# Nanobody variants against the ribonucleotide reductase protein NrdI

The target is NrdI, a class Ib ribonucleotide reductase protein from Mycoplasmatota.

Target sequence: MLIVYDSLTGQTKRFASNLGFPSVHIKLYEYTHDKPILLVTRSINFGDIPQTTKTFLDQYHNLVVGVAVSGNKNWGENFGKAGEKIEALYQIPLILKFEGSGFISDRLLVKDWLIKKIGKEE

Starting nanobody, numbered sequentially rather than by an antibody scheme: QLQLVESGGGLVQAGGSMRLSCAASRNIEFSNVGWHRQAPGKQRELVAKIADGRTTYADSVKGRFTISRDNTKNTVYLQMNSLKVEDTAVYYCAALSFRSLEFYWGQGTQVTVSS

This is the structural model for those sequences.
Amino acid sequence: MLIVYDSLTGQTKRFASNLGFPSVHIKLYEYTHDKPILLVTRSINFGDIPQTTKTFLDQYHNLVVGVAVSGNKNWGENFGKAGEKIEALYQIPLILKFEGSGFISDRLLVKDWLIKKIGKEE
Amino acid sequence: QLQLVESGGGLVQAGGSMRLSCAASRNIEFSNVGWHRQAPGKQRELVAKIADGRTTYADSVKGRFTISRDNTKNTVYLQMNSLKVEDTAVYYCAALSFRSLEFYWGQGTQVTVSS
Repeated sequence: MLIVYDSLTGQTKRFASNLGFPSVHIKLYEYTHDKPILLVTRSINFGDIPQTTKTFLDQYHNLVVGVAVSGNKNWGENFGKAGEKIEALYQIPLILKFEGSGFISDRLLVKDWLIKKIGKEE
Repeated sequence: QLQLVESGGGLVQAGGSMRLSCAASRNIEFSNVGWHRQAPGKQRELVAKIADGRTTYADSVKGRFTISRDNTKNTVYLQMNSLKVEDTAVYYCAALSFRSLEFYWGQGTQVTVSS
């Protein structure tokens, strides 16, 4: 699995780099048809999808198995809303919303999500 | 690992219909499954997918193509109606395995639509 991250300030990069899989910046992604992607992206403009993320998903959403999205809790109901929009537009599961570079507990939620998916495949 | 075998391709006249089948070597109920196609000189593109019980279609095939799955037979189908010459391509079945974290592809089946 490859982690693809859309990062502006390095915070989503830090979350992605600590998930225990190879990671790459979204602008440096090179297509492979056999590697599933976990997308780590950010919210902009009070819950919008970044254009870089949207351009990527328009081309590669079939390879994306889940999304984790950073947000700002000061946005209230718009916290991490880009993740909900991605789920609705591309039918990609929203795994979690996190702040900044995330906590260890946030990264454990990603791991637990993957373990549940593996268990269902039994 | 996971093996996928496509069948049902061939030659069809424009306006016709065709059904593709993809047999999986094991249960794919909780896998992301889909159909892709590649025309000569073009990139492989998504046609239709099923993920978590939701279906997604490329705009070029909406209303004409239907993806479905029979989990008792480990089989995915693509019903293609109102076929156009532009639908001519090699069609590939794909499935994601969460156990291996890999996409698996079939060998492809040729669909040729003649005017």

All structures, and the binding outcomes drawn from them, are computed rather than measured.

## 1. Phe30→Leu

After Phe30→Leu in CDR1, the binder is predicted to bind as before. Leucine loses the ring's contact with target Lys120, while binder Phe98 gains one with target Leu114. The Lys120 contact seems dispensable, and the starting design remains the incumbent.

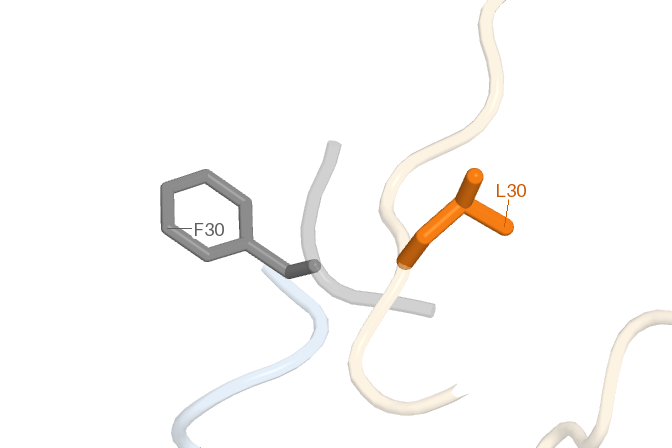
Phe30→Leu, with the old binder overlaid on the new pose (old side chain gray, new orange); target residues, blue elsewhere, are too distant to draw. Throughout, dashed lines are the polar contacts of just the one model drawn; the text follows the consensus of the predictions, so the two can differ.

## 2. Ser97→Tyr and Arg99→Met

These CDR3 edits are predicted to destabilize the complex severely. Both original residues hydrogen-bond to target Glu121, Arg99 through its backbone. The variant cannot be placed reliably, so crowding by the bulky tyrosine is only one possible cause.

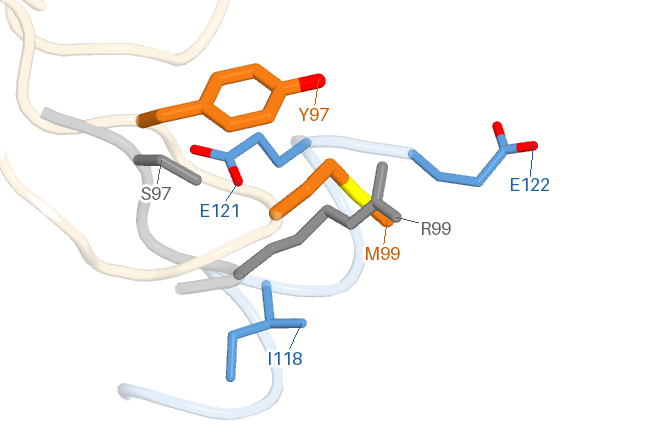
Ser97→Tyr and Arg99→Met, overlaid on the earlier pose, with target Ile118, Glu121 and Glu122.

## 3. Asp52→Gly and Arg99→Lys

Taken together, these edits strongly disfavor predicted binding. Glycine cannot form the salt bridge from CDR2 Asp52 to target Lys117, whereas lysine preserves the charge near target Glu121. The lost bridge is the likelier cause, but neither edit is isolated and no dependable pose emerges.

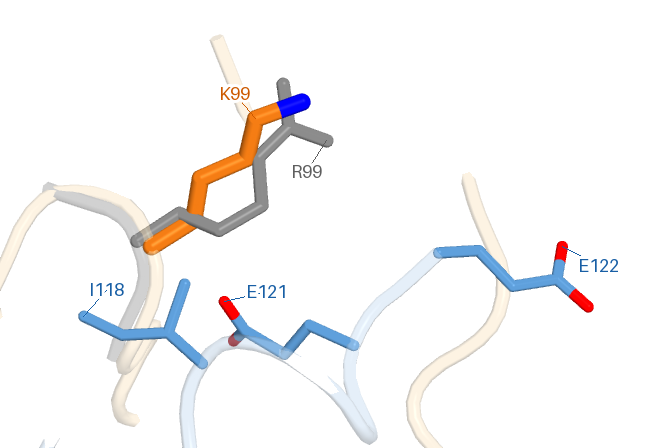
Arg99→Lys beside target Ile118, Glu121 and Glu122.

## 4. Phe30→Glu and Ser97→Lys

This step is a large predicted setback. It replaces the ring against target Lys120 and the small residue bonded to target Glu121. Both new charges look complementary, yet the binder's placement becomes uncertain. As in step 2, position 97 may lack room for a larger side chain.

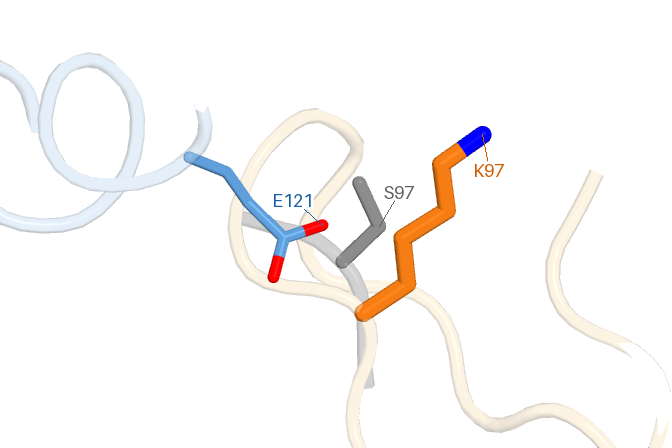
Ser97→Lys beside target Glu121.

## 5. Thr56→Tyr and Phe103→Trp

After these edits, the binder is expected to bind much more tightly and becomes the incumbent. In CDR2, Thr56 only grazes target Gln91, whereas tyrosine lies against target His61 and Gln91 and hydrogen-bonds to His61. In CDR3, Trp103 still touches target Asp34 but loses phenylalanine's backbone bond to it and the contacts with target Lys35, Pro36 and Leu63.

Binder Arg26 and Arg54 gain salt bridges to target Glu121 and Glu87, respectively. Binder Leu101 leaves target Phe21, and binder Trp105 loses its bond to target His33. Tyrosine's longer reach plausibly helps, although the pairing prevents assigning credit.

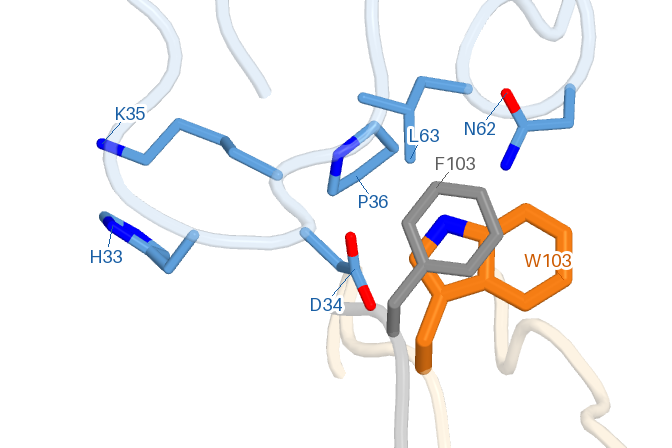
Phe103→Trp among target His33, Asp34, Lys35, Pro36, Asn62 and Leu63.

## 6. Arg26→Tyr and Asp52→Trp

These edits greatly destabilize the modelled complex. They remove the charges that pair with target Glu121 and Lys117, and no reliable pose remains. Neutral rings presumably cannot replace one or both salt bridges.

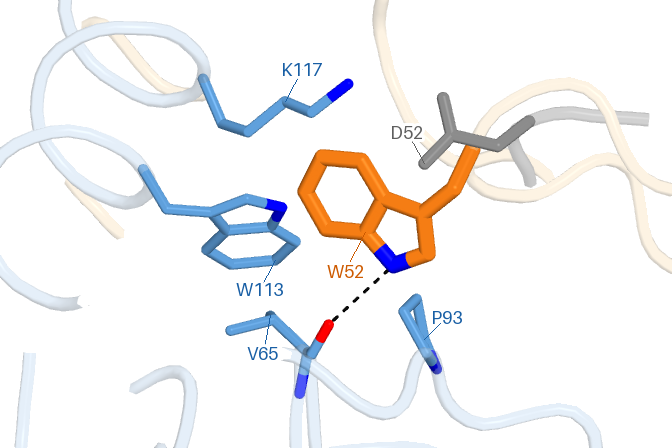
Asp52→Trp with target Val65, Pro93, Trp113 and Lys117.

## 7. Arg99→Leu and Glu102→Arg

Taken together, these edits favor predicted binding and are carried forward. Leu99 keeps the backbone bond to target Glu121 and the contacts with Glu121 and Glu122, and adds hydrophobic packing against target Ile118. Glu102 has no stable partner in the incumbent, whereas Arg102 forms a salt bridge with target Asp34. Either gain could contribute.

Binder Trp103 gains a backbone bond with Asp34, and binder Leu101 regains target Phe21. Binder Lys49 settles against target Gln91, although both it and Tyr56 lose hydrogen bonds to target His61.

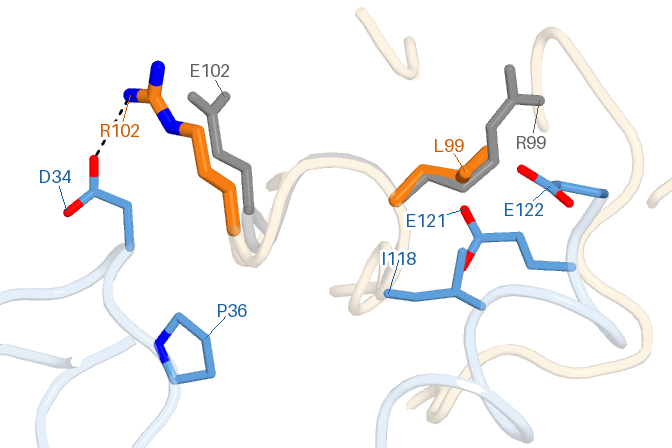
Arg99→Leu and Glu102→Arg with target Asp34, Pro36, Ile118, Glu121 and Glu122.

## 8. Arg54→Gln and Leu99→Tyr

This pair is a major computed setback. Gln54 gives up the salt bridge to target Glu87 and only brushes target Gln91. Tyr99 retains the backbone bond and target Glu122, but no longer rests against target Ile118 or Glu121, suggesting a poorer fit for the ring.

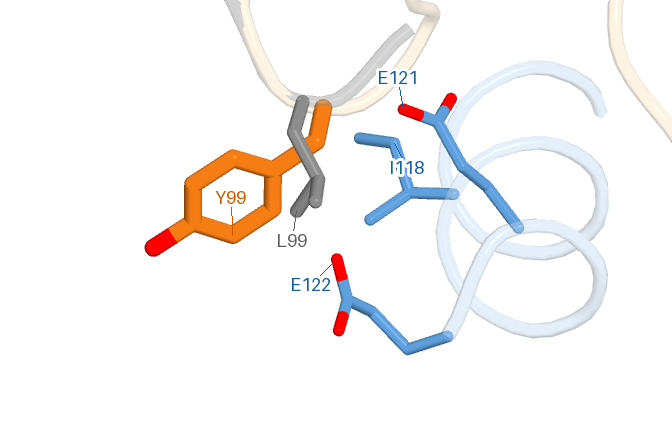
Leu99→Tyr beside target Ile118, Glu121 and Glu122.

## 9. Arg54→Ser

After Arg54→Ser, predicted binding is about the same, and the incumbent stays. Serine also loses the bridge to target Glu87, which therefore seems to contribute little. By inference, Tyr99 is the likelier source of the loss in step 8.

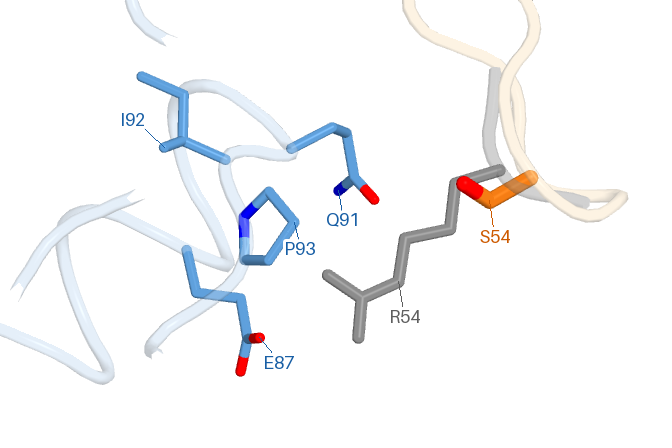
Arg54→Ser with target Glu87, Gln91, Ile92 and Pro93.

## 10. Lys49→Tyr

This CDR2 edit is predicted to destabilize the complex markedly. Lysine hydrogen-bonds to the backbone of target Tyr90; tyrosine bonds to target Glu87 instead, still touching Gln91. Binder Tyr56 loses target Gln91, and binder Leu101 loses target Met1 and Phe21. Lysine's flexible chain and amino group probably suit this backbone site better than a rigid ring.

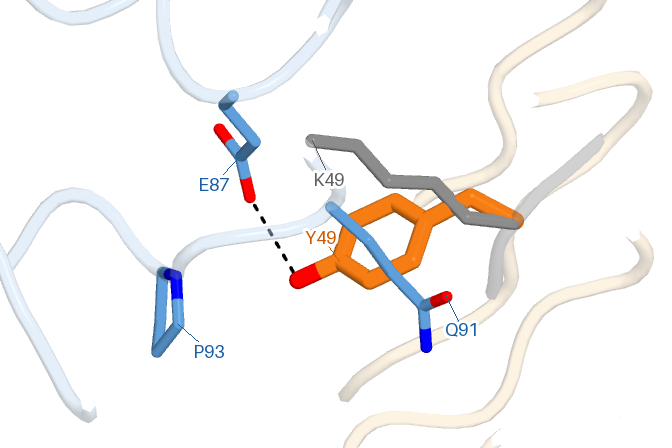
Lys49→Tyr, with the old binder overlaid on the new pose, near target Glu87, Gln91 and Pro93.

## 11. Lys49→His and Trp103→Lys

Taken together, these edits strongly disfavor modelled binding. His49 likewise trades the target Tyr90 backbone for Glu87. Lys103 abandons target Asp34, Pro36 and Leu63 and bonds to the Tyr90 backbone as the pose shifts. New contacts with target Ala88 and Gln91 apparently fail to offset these losses and others at target His61, Asn62 and Glu121.

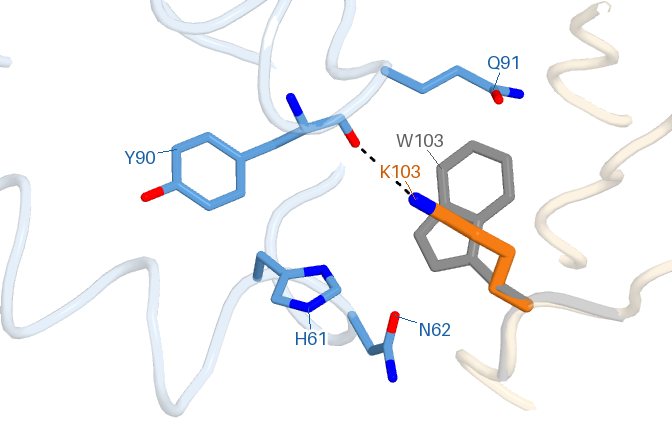
Trp103→Lys, with the old binder overlaid on the new pose, near target His61, Asn62, Tyr90 and Gln91.

## 12. Thr55→Pro

This edit is a predicted setback. Both residues only skim target Gln91, so their direct contacts do not explain it. Binder Tyr56 regains its bond to target His61, while binder Leu101 loses target Met1. Proline may constrain CDR2 unfavorably.

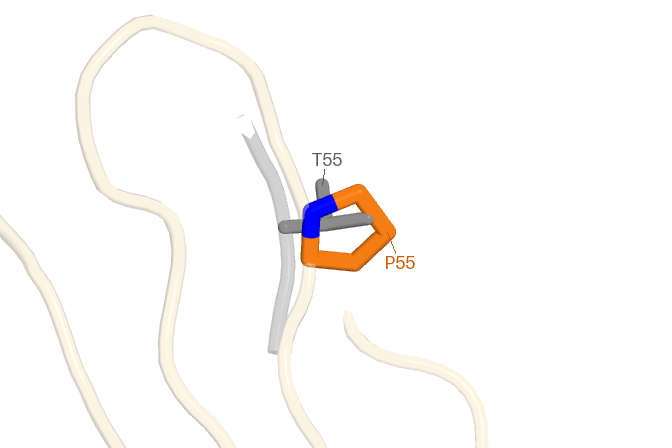
Thr55→Pro, with no target residue near enough to draw.

## 13. Lys49→Thr and Arg54→Leu

After these edits, the binder is expected to bind far more loosely. The short Thr49 loses target Tyr90 and Gln91, Leu54 cannot pair with target Glu87, and binder Trp103 loses its bond to the backbone of target Leu63. Since position 54 tolerates serine, losing Lys49 is the more probable cause.

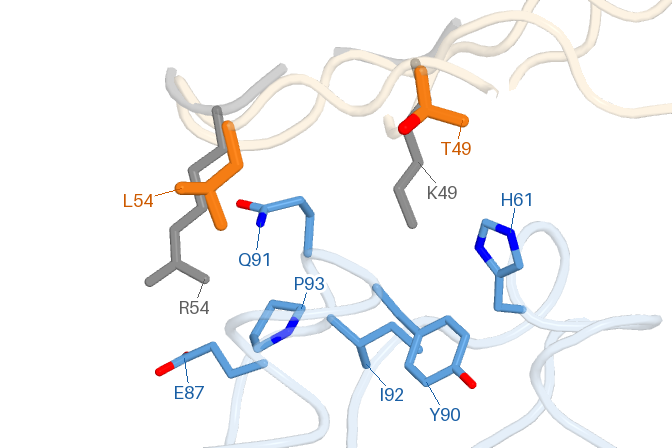
Lys49→Thr and Arg54→Leu with target His61, Glu87, Tyr90, Gln91, Ile92 and Pro93.

## 14. Asn32→Pro

This CDR1 edit stabilizes the predicted complex and joins the incumbent. Asparagine scarcely reaches target Val65 and proline has no persistent target contact, but binder Tyr56 recovers its hydrogen bond to target His61. The benefit is presumably indirect, perhaps through a stiffer loop.

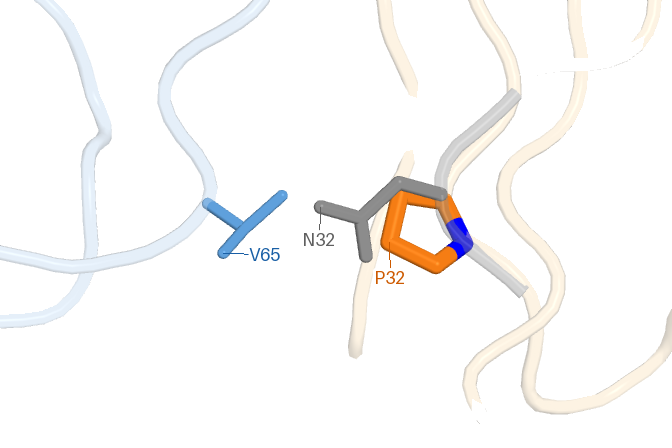
Asn32→Pro near target Val65.

## 15. Leu96→His

Taken on its own, this CDR3 edit disfavors computed binding. Histidine keeps leucine's contacts with target Pro36 and Val65, but its polar ring probably suits these nonpolar partners less well. Binder Phe98 gains contact with Val65, while binder Leu99 loses its backbone bond to target Glu121.

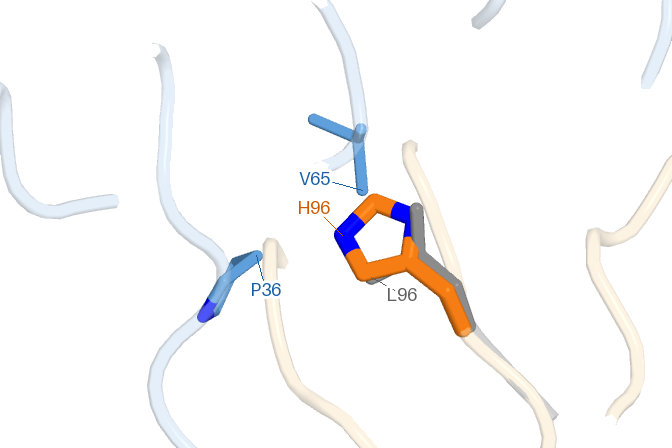
Leu96→His beside target Pro36 and Val65.

## 16. Trp103→Thr

This edit is a large predicted setback. Threonine retains the backbone bond and contact with target Asp34, but loses target Pro36, Leu63 and Val65, including the bond to the Leu63 backbone. Gains by binder Lys49 at target His61 and binder Phe98 at Val65 seemingly cannot replace the ring's coverage of this hydrophobic patch.

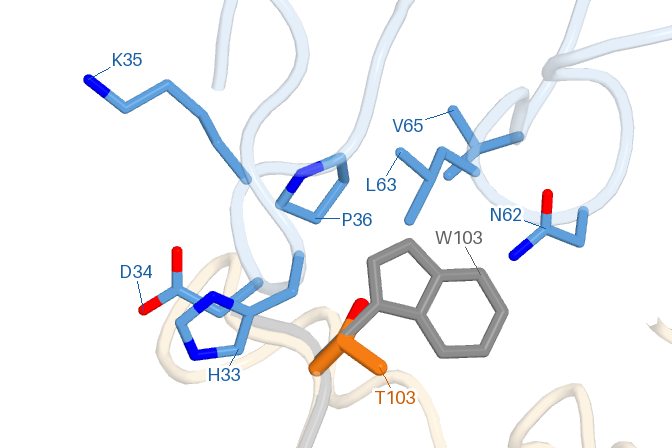
Trp103→Thr among target His33 to Pro36, Asn62, Leu63 and Val65.

## 17. Ser31→Leu and Trp103→Phe

After these edits, the binder is predicted to bind much as before, and the incumbent stands. In CDR1, Leu31 rests against target Glu121, which serine hardly reaches. Phe103 loses the bond to the target Leu63 backbone but covers the same patch and adds target Lys35. Either ring may suffice, although Leu31 could mask a cost.

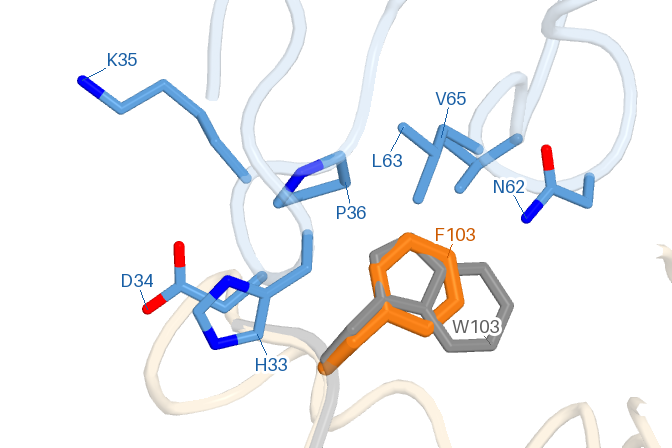
Trp103→Phe among target His33 to Pro36, Asn62, Leu63 and Val65.

## The best design and what the target favors

The best design carries Asn32→Pro, Thr56→Tyr, Arg99→Leu, Glu102→Arg and Phe103→Trp. It has a confidently modelled interface and is predicted to bind far better than the start.

Final sequence: QLQLVESGGGLVQAGGSMRLSCAASRNIEFSPVGWHRQAPGKQRELVAKIADGRTYYADSVKGRFTISRDNTKNTVYLQMNSLKVEDTAVYYCAALSFLSLRWYWGQGTQVTVSS

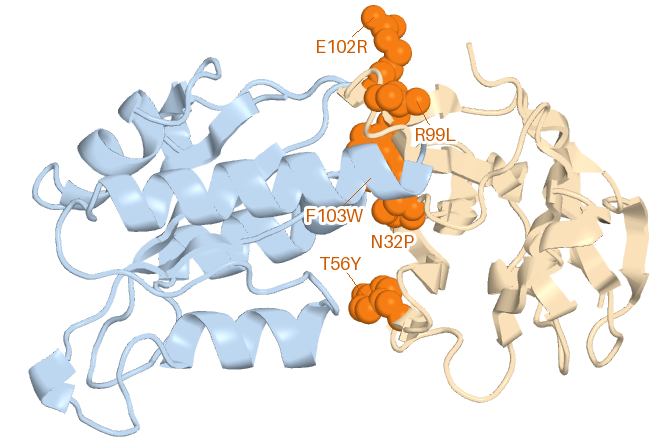
The final complex, with the target pale blue, the binder pale orange and side chains that differ from the start as orange spheres.

The predictions favor a largely hydrophobic CDR3: an aromatic ring at 103 over target Pro36, Leu63 and Val65, leucine at 96 beside it, and leucine at 99 along target Glu121 and Glu122. Binder Phe98 and Leu101, never varied, cover the target's Trp113 to Ile118 region and its Met1 and Phe21, respectively.

Around this core, they favor binder Lys49 at the target Tyr90 backbone and proline at binder position 32. Support for binder Tyr56 at target His61, a small Ser97 at target Glu121, and the salt bridges of binder Arg26, Asp52 and Arg102 comes only from paired edits. Binder positions 30 and 54 tolerate leucine and serine, respectively.

In the binder, the predictions argue against replacing Lys49, threonine at 103, histidine at 96 and proline at 55. With less certainty, they also disfavor lysine at 103, bulk at 97, tyrosine at 99 and removing the charge at 52.